Substitutions in a minibinder against acyl-CoA thioesterase

The target was an acyl-CoA thioesterase: MDLCGMRLLGTKVCKKHDLGVHNNLFGGTMLSWIDELAVAFVNEVCFSPNMVTLKVEEVLFKSPVKENNLIKIYGDIVRIGNKSIKIAVEARKFNVYSHEEAVVTTTKLVFVRIDEDGNSLPIAQHVKDKHPDKLA

The starting design was a 68-residue minibinder: DDSLYDEFENALPYIGVLKRIIKVFNSKDELFPSGNVSFTIDFDPVSEKGTVTIENDDDGSVQTFKLQ

Co-folded model of the target and the binder:
């Protein structure tokens, strides 16, 4: 857990193949990193591999990301509903010399638990019991 | 309203929505200009259609694209 209370979900290094025509990280590549790490986080929290994104809230891109920049992606549970979970995600550029971080991307994602036919299911009660401060 | 997500019955129309948003974002050559850029997503799960609106806070420009 970092000082802001968010959990480190993963670290990425921006490489040449991640760059667009202006030598900045593709926004879609950033969102793909966020998606991969967020679904893994939600699967772990909810004890379920069957979580689907219902909503992507406003995505803010606050500054460009260049080749060899190190990106730390953090997540936190915002709320657990009966069938759904909302998380907040921050991507931060990490300076390996100073160890300072700067936020470059933020969003919130809402996932729902489903069965094999896509029908929504309640989040397991033991998950809700583990996070009483997050219940809707 | 976050409580509406708990009334949701079937999520099949939403499978892959984030991937479609990523595809729209990657189709633009001005992605990651300097400054703040925000996205608004409006998706209709019945029709499986929606839009992404991109706003650049630095110049006030607004663009809207359809999700396929």
């Amino acid at each position: 857990m970092d000082l802001c209370g968010m959990r480190l979900l993963g670290t990425k290094v921006c490489k040449k193949h991640d760059l667009g025509v202006h030598n900045n990280l593709f926004g879609g590549t950033m969102l793909s990193w966020i998606d991969e790490l967020a679904v893994a986080f939600v699967n772990e929290v909810c004890f379920s591999p069957n979580m689907v994104t219902l909503k992507v809230e406003e995505v803010l891109f606050k500054s460009p990301v260049k080749e060899n920049n190190l990106i730390k992606i953090y997540g936190d549970i915002v709320r657990i509903g009966n069938k759904s979970i909302k998380i907040a995600v921050e991507a931060r550029k990490f300076n390996v010399y100073s160890h300072e971080e700067a936020v470059v991307t933020t969003t919130k994602l809402v996932f729902v638990r489903i069965d094999e036919d896509g029908n929504s299911l309640p989040i397991a009660q033991h998950v809700k019991d583990k996070h009483p401060d997050k219940l809707a | 309203d976050d409580s509406l997500y708990d009334e949701f019955e079937n999520a099949l129309p939403y499978i892959g929505v984030l991937k479609r948003i990523i595809k729209v974002f990657n189709s633009k050559d001005e992605l990651f200009p300097s400054g703040n850029v925000s996205f608004t997503i409006d998706f209709d799960p019945v029709s499986e259609k929606g839009t992404v609106t991109i706003e650049n806070d630095d110049d006030g420009s607004v663009q809207t694209f359809k999700l396929q």

Every structure and outcome here came from computational prediction, and none was measured in an experiment.

We begin with I21H, in the binder's first helix, where Ile21 only grazed the target's Leu31 and Val56. This mutant was predicted to bind far worse than the start. It could not be placed reliably on the target, so we can only suspect that a polar ring fitted poorly beside those nonpolar residues.

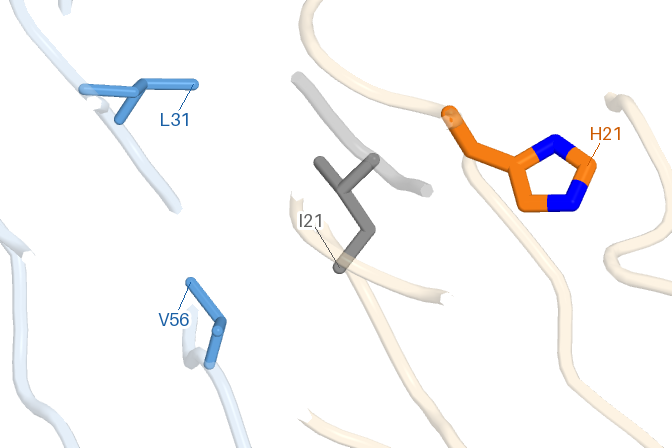
I21H beside target Leu31 and Val56, with the old side chain in gray, the new one in orange and the target's residues in blue. These views use one predicted model apiece and draw its polar contacts as dashes; some don't hold up in repeat predictions, and the text doesn't count them.

F39E changed the binder's first strand. Phe39 had shared a backbone hydrogen bond with target Val59 and packed against both Val59 and Phe61. The mutant underperformed the start in silico. Glu39 still touched Val59, but the hydrogen bond and the Phe61 contact were gone, suggesting that the aromatic ring had helped hold the two strands together.

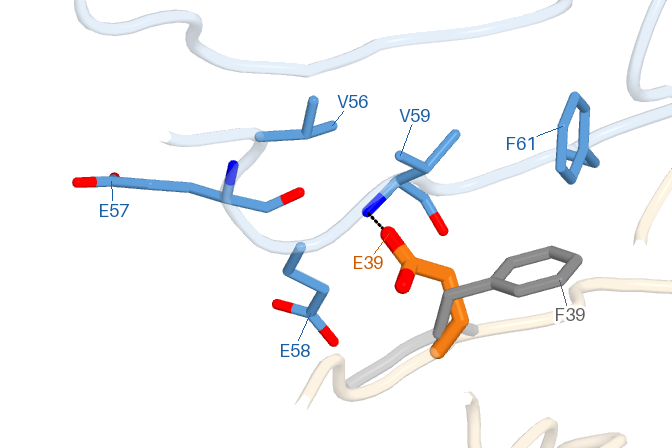
F39E along the target stretch from Val56 to Val59, with Phe61.

On the same strand, I41E replaced an isoleucine that brushed target Val56 and Glu57. Predicted binding improved, and this became the best design so far. Glu41 had no steady target contact in this model. Elsewhere, binder Phe8 gained a backbone hydrogen bond to target Lys83 and binder Val37 packed against target Phe61, while binder Phe32 left target Leu25. The benefit may have been indirect.

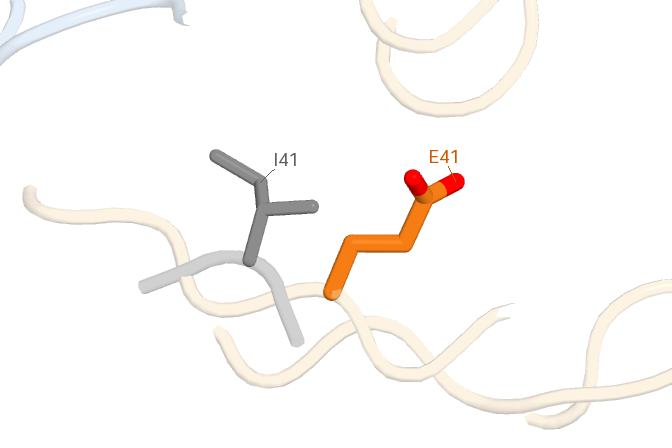
I41E, with no target residue near enough to be drawn.

With Glu41 carried forward, D29A shortened a helix residue that lightly touched target Val21 and His22. Expected affinity stayed about the same. Ala29 rested against target Phe26, and binder Ser38 met target Glu58. Apparently the carboxylate had contributed little that these contacts could not replace.

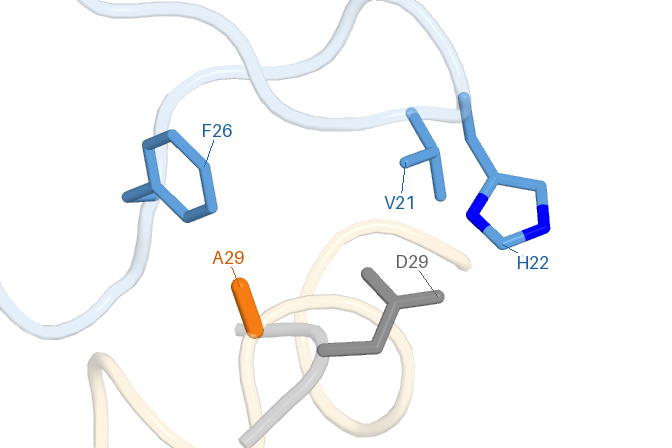
D29A near target Val21, His22 and Phe26.

N36F altered a binder loop, where Asn36 lay against target Glu58. In silico, it ran level with the best design so far and was not kept. Phe36 reached target Leu60 and Lys62, but binder Phe8 lost its hydrogen bond to target Lys83, so gains and losses may have cancelled.

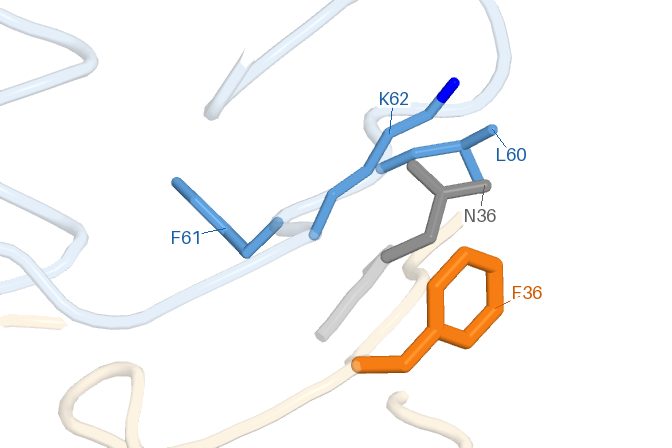
N36F beside target Leu60, Phe61 and Lys62.

D29L returned to binder Asp29 and its faint contact with target Val21 and His22. This substitution was expected to reduce affinity. Leu29 merely skimmed target Gly27, and although binder Glu30 gained hydrogen bonds to target His22, binder Leu18 came away from target Val56. Since alanine had been tolerated, leucine's branched, nonpolar bulk was a likelier cause than the loss of charge.

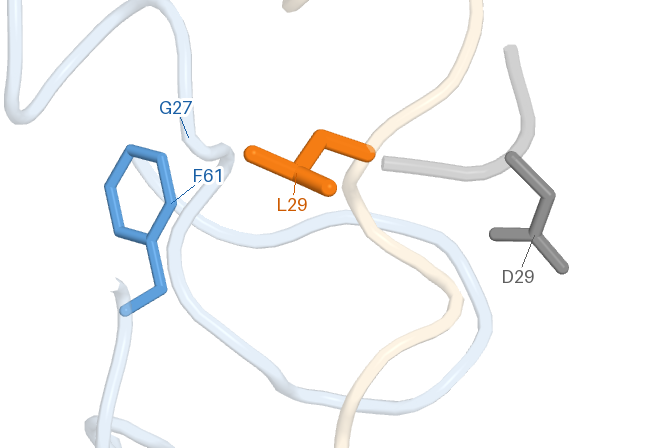
D29L with target Gly27 and Phe61.

F25A removed a ring from the binder's helix, one that had packed against target Gly27, Gly28, Leu31 and Phe61. The mutant was predicted to bind about as well as the best design so far, which stayed in place. Ala25 hardly reached Gly28, but binder Phe32 now contacted target Gly27 and binder Glu30 contacted target His22, perhaps compensating. Extensive contacts had not made the ring essential.

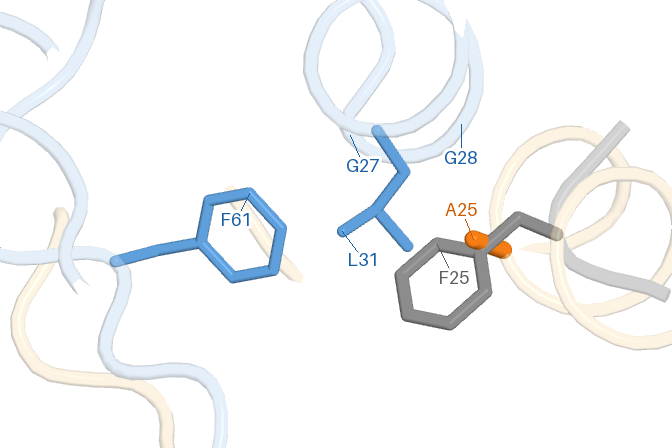
F25A facing target Gly27, Gly28, Leu31 and Phe61.

F25D replaced the same ring, over the same target patch, with aspartate. Modelled binding fell sharply, and no dependable arrangement of the complex emerged. Alanine had shown that the ring could go, so the likely problem was a charge losing its water against a largely nonpolar surface.

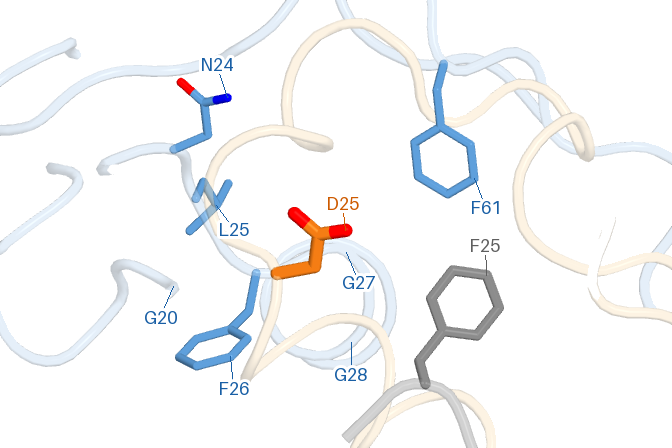
F25D near target Asn24, Phe26, Gly27, Gly28 and Phe61.

N10I fell in the loop before the binder's helix. Asn10 had hydrogen-bonded to the backbone of target Asp117 and to target Asn119. The mutant underperformed by a wide margin in silico. Its placement was too uncertain to read new contacts, but an isoleucine side chain cannot make hydrogen bonds, so the loop probably lost a polar anchor.

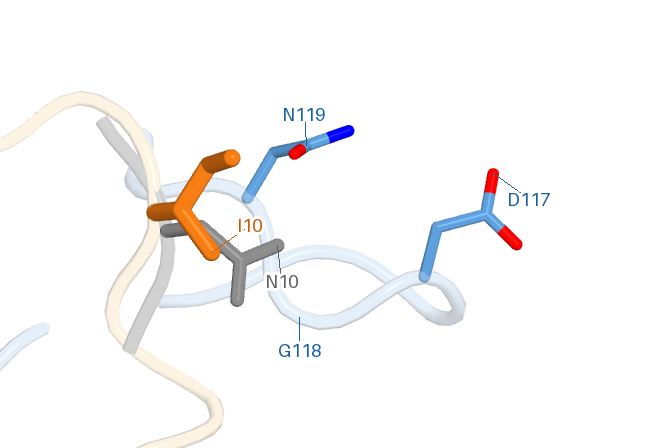
N10I beside target Asp117, Gly118 and Asn119.

In the helix, L18N exchanged a leucine that sat against target Asp35 and Val56. A large drop in affinity was predicted. Asn18 hydrogen-bonded to Asp35 and touched target Thr53, but no longer packed against Val56. Binder Ile22 also lost target Gly28, and binder Asp57 came near the like charge of target Glu58. The new hydrogen bond seemingly could not repay the lost nonpolar packing.

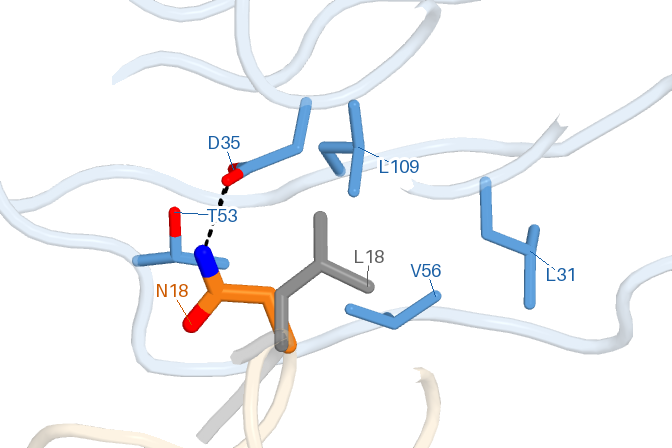
L18N among target Leu31, Asp35, Thr53, Val56 and Leu109.

F8V took us back to the binder's opening loop. Phe8 had leaned on target Leu54, with its backbone hydrogen-bonded to target Lys83 and Ser120. This mutant far outperformed the best design so far in silico and took its place. Val8 kept the Leu54 and Ser120 contacts and added none, so the contacts did not explain the gain. Possibly a smaller, beta-branched residue suited the loop's shape.

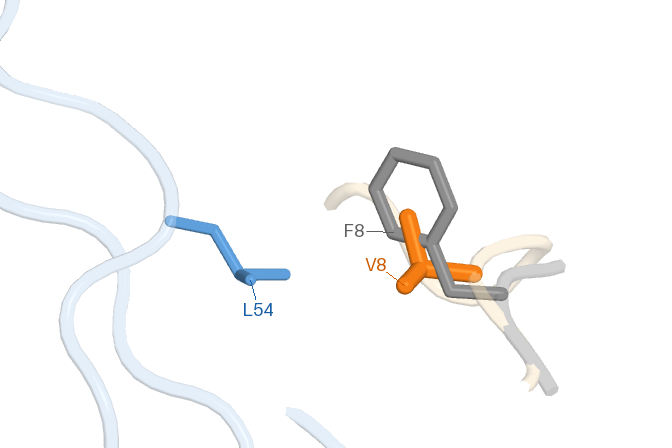
F8V against target Leu54.

On the F8V/I41E background, P33L changed a loop proline in glancing contact with target Asn24 and Pro64. Binding was predicted to be much worse, and the binder's position on the target became uncertain. Proline restricts the backbone, so its value may have lain in shaping the loop.

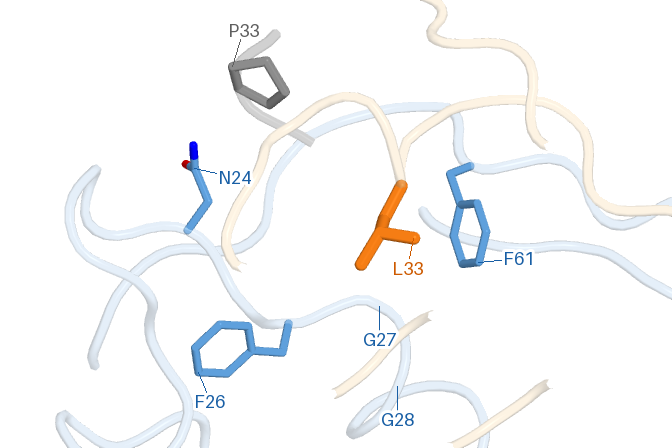
P33L near target Asn24, Phe26, Gly27, Gly28 and Phe61.

F25I revisited binder Phe25, which by now packed only against target Leu31. The substitution was expected to enhance affinity, and it joined the best design so far. Ile25 settled against target Gly27 and Gly28. Binder Leu18 gained target Leu31, and binder Asn26 engaged target Phe26 and Gly28, although a salt bridge from binder Lys19 to target Asp35 was lost. Glycines leave the backbone exposed, and a compact nonpolar side chain plausibly let the helix fit snugly there.

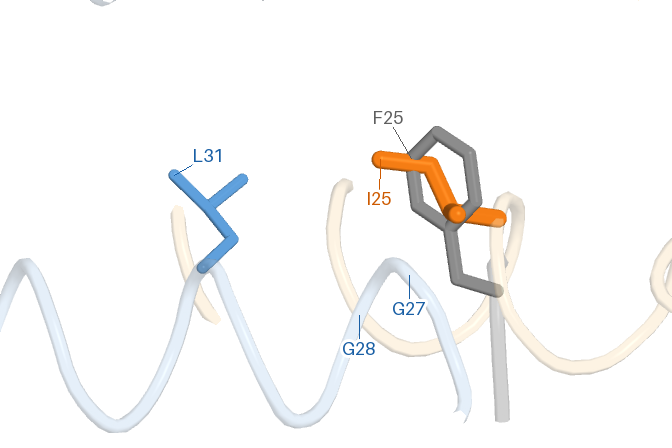
F25I facing target Gly27, Gly28 and Leu31.

Next door, N26G removed a side chain that touched target Phe26 and Gly28 and hydrogen-bonded to the Gly28 backbone. The mutant was predicted to bind worse. Gly26 scarcely reached either residue, and binder Ile25 also lost target Gly28, though the Lys19 salt bridge from the binder returned. Both the missing hydrogen bond and glycine's tendency to loosen helices could have contributed.

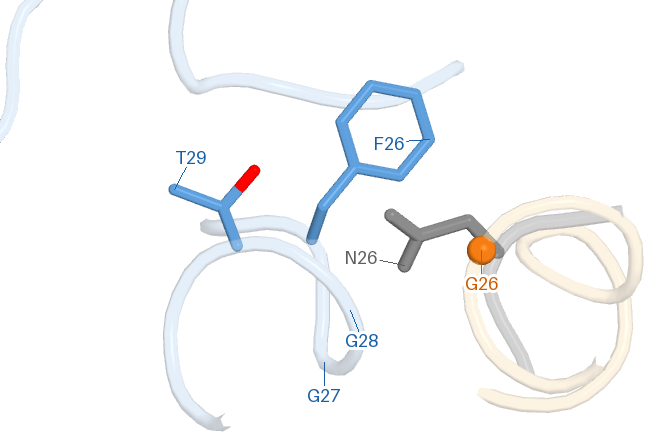
N26G beside target Phe26, Gly27, Gly28 and Thr29.

D57L changed a binder loop residue with no consistent target contact. Predicted affinity was essentially unchanged, and the substitution was left behind. Leu57 only brushed target Leu60 and Phe61, probably too lightly for its hydrophobicity to matter.

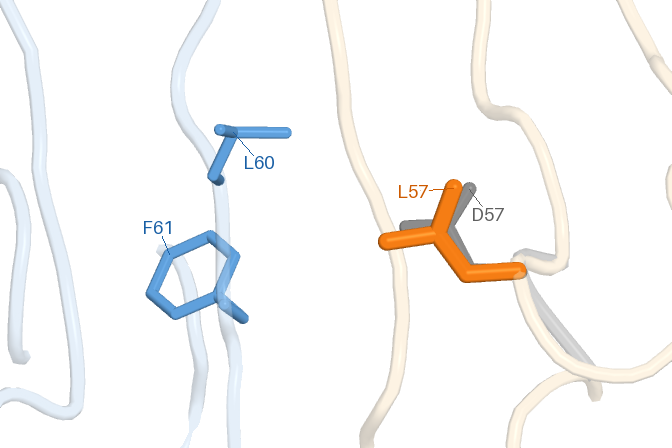
D57L near target Leu60 and Phe61.

I25M replaced the binder isoleucine resting on target Gly27 and Gly28. In silico, it fell far short of the best design so far. Met25 kept both contacts and added target Leu31 and Phe61, but the binder shifted. Its Val37 now paired with target Val59 and its Gly35 with target Phe61, while its Ser3 and Leu4 lost contacts with target Lys86, Arg79 and Ser84. The long, flexible side chain may have gained local packing at the expense of the overall fit.

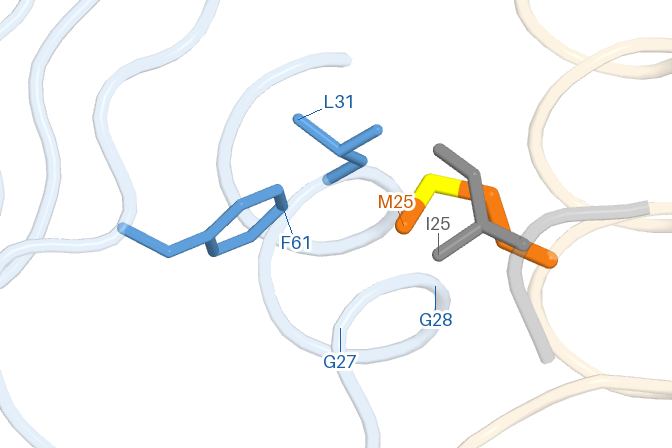
I25M with target Gly27, Gly28, Leu31 and Phe61.

Near the binder's amino terminus, L4D replaced a leucine that lay against target Arg79 and Lys86 and made a backbone hydrogen bond to target Ser84. Computed binding was about the same, so the best design so far stood. Asp4 found no steady partner despite those positive residues, and binder Ser3 lost its hydrogen bond to target Lys86. These contacts seemed dispensable.

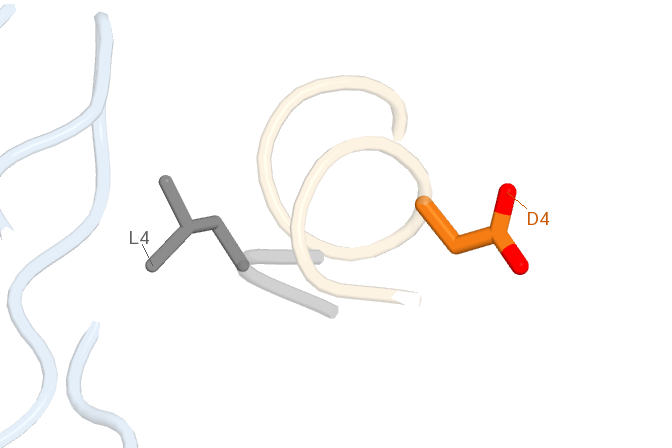
L4D, with no target residue close enough to appear.

The best design overall was F8V/F25I/I41E, which had a confidently modelled interface and was predicted to bind far better than the start. In this model, binder Glu41 formed a salt bridge with target Lys55 and a hydrogen bond to the backbone of target Val56, neither seen when it was introduced.

Its sequence was: DDSLYDEVENALPYIGVLKRIIKVINSKDELFPSGNVSFTEDFDPVSEKGTVTIENDDDGSVQTFKLQ

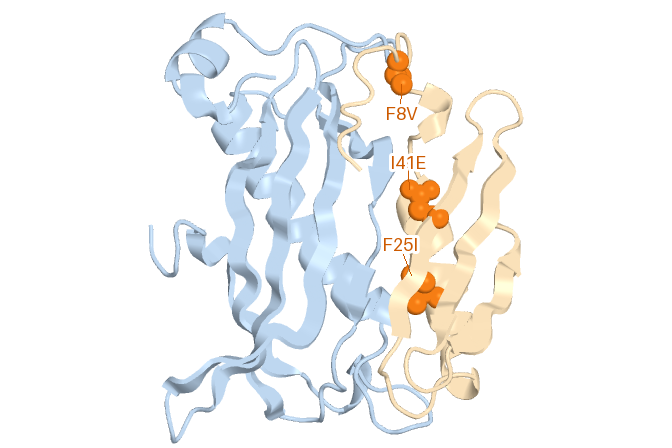
The final complex, with the target in pale blue, the binder in pale orange and the side chains changed by F8V/F25I/I41E as orange spheres.

So what did this target want from a binder? In the binder's opening loop, the predictions favored valine over phenylalanine at position 8, against target Leu54, and a hydrogen-bonding asparagine at 10, facing target Asp117 and Asn119. In the helix, they favored nonpolar leucine at 18, compact isoleucine at 25 over the target's two glycines, and asparagine at 26 to reach the target backbone. Further along the binder, they preferred proline at 33, an aromatic ring at 39 against target Val59 and Phe61, and glutamate at 41 near target Lys55.

Binder positions 4, 36 and 57 tolerated the substitutions tried, and 29 accepted alanine but not leucine. The predictions argued against a negative charge at 25 or 39, methionine at 25, glycine at 26, polar replacements at 18 or 21, and giving up the hydrogen bonds at 10. They did not reliably reward extra contacts, so a side chain was best judged by how the whole binder sat on the target.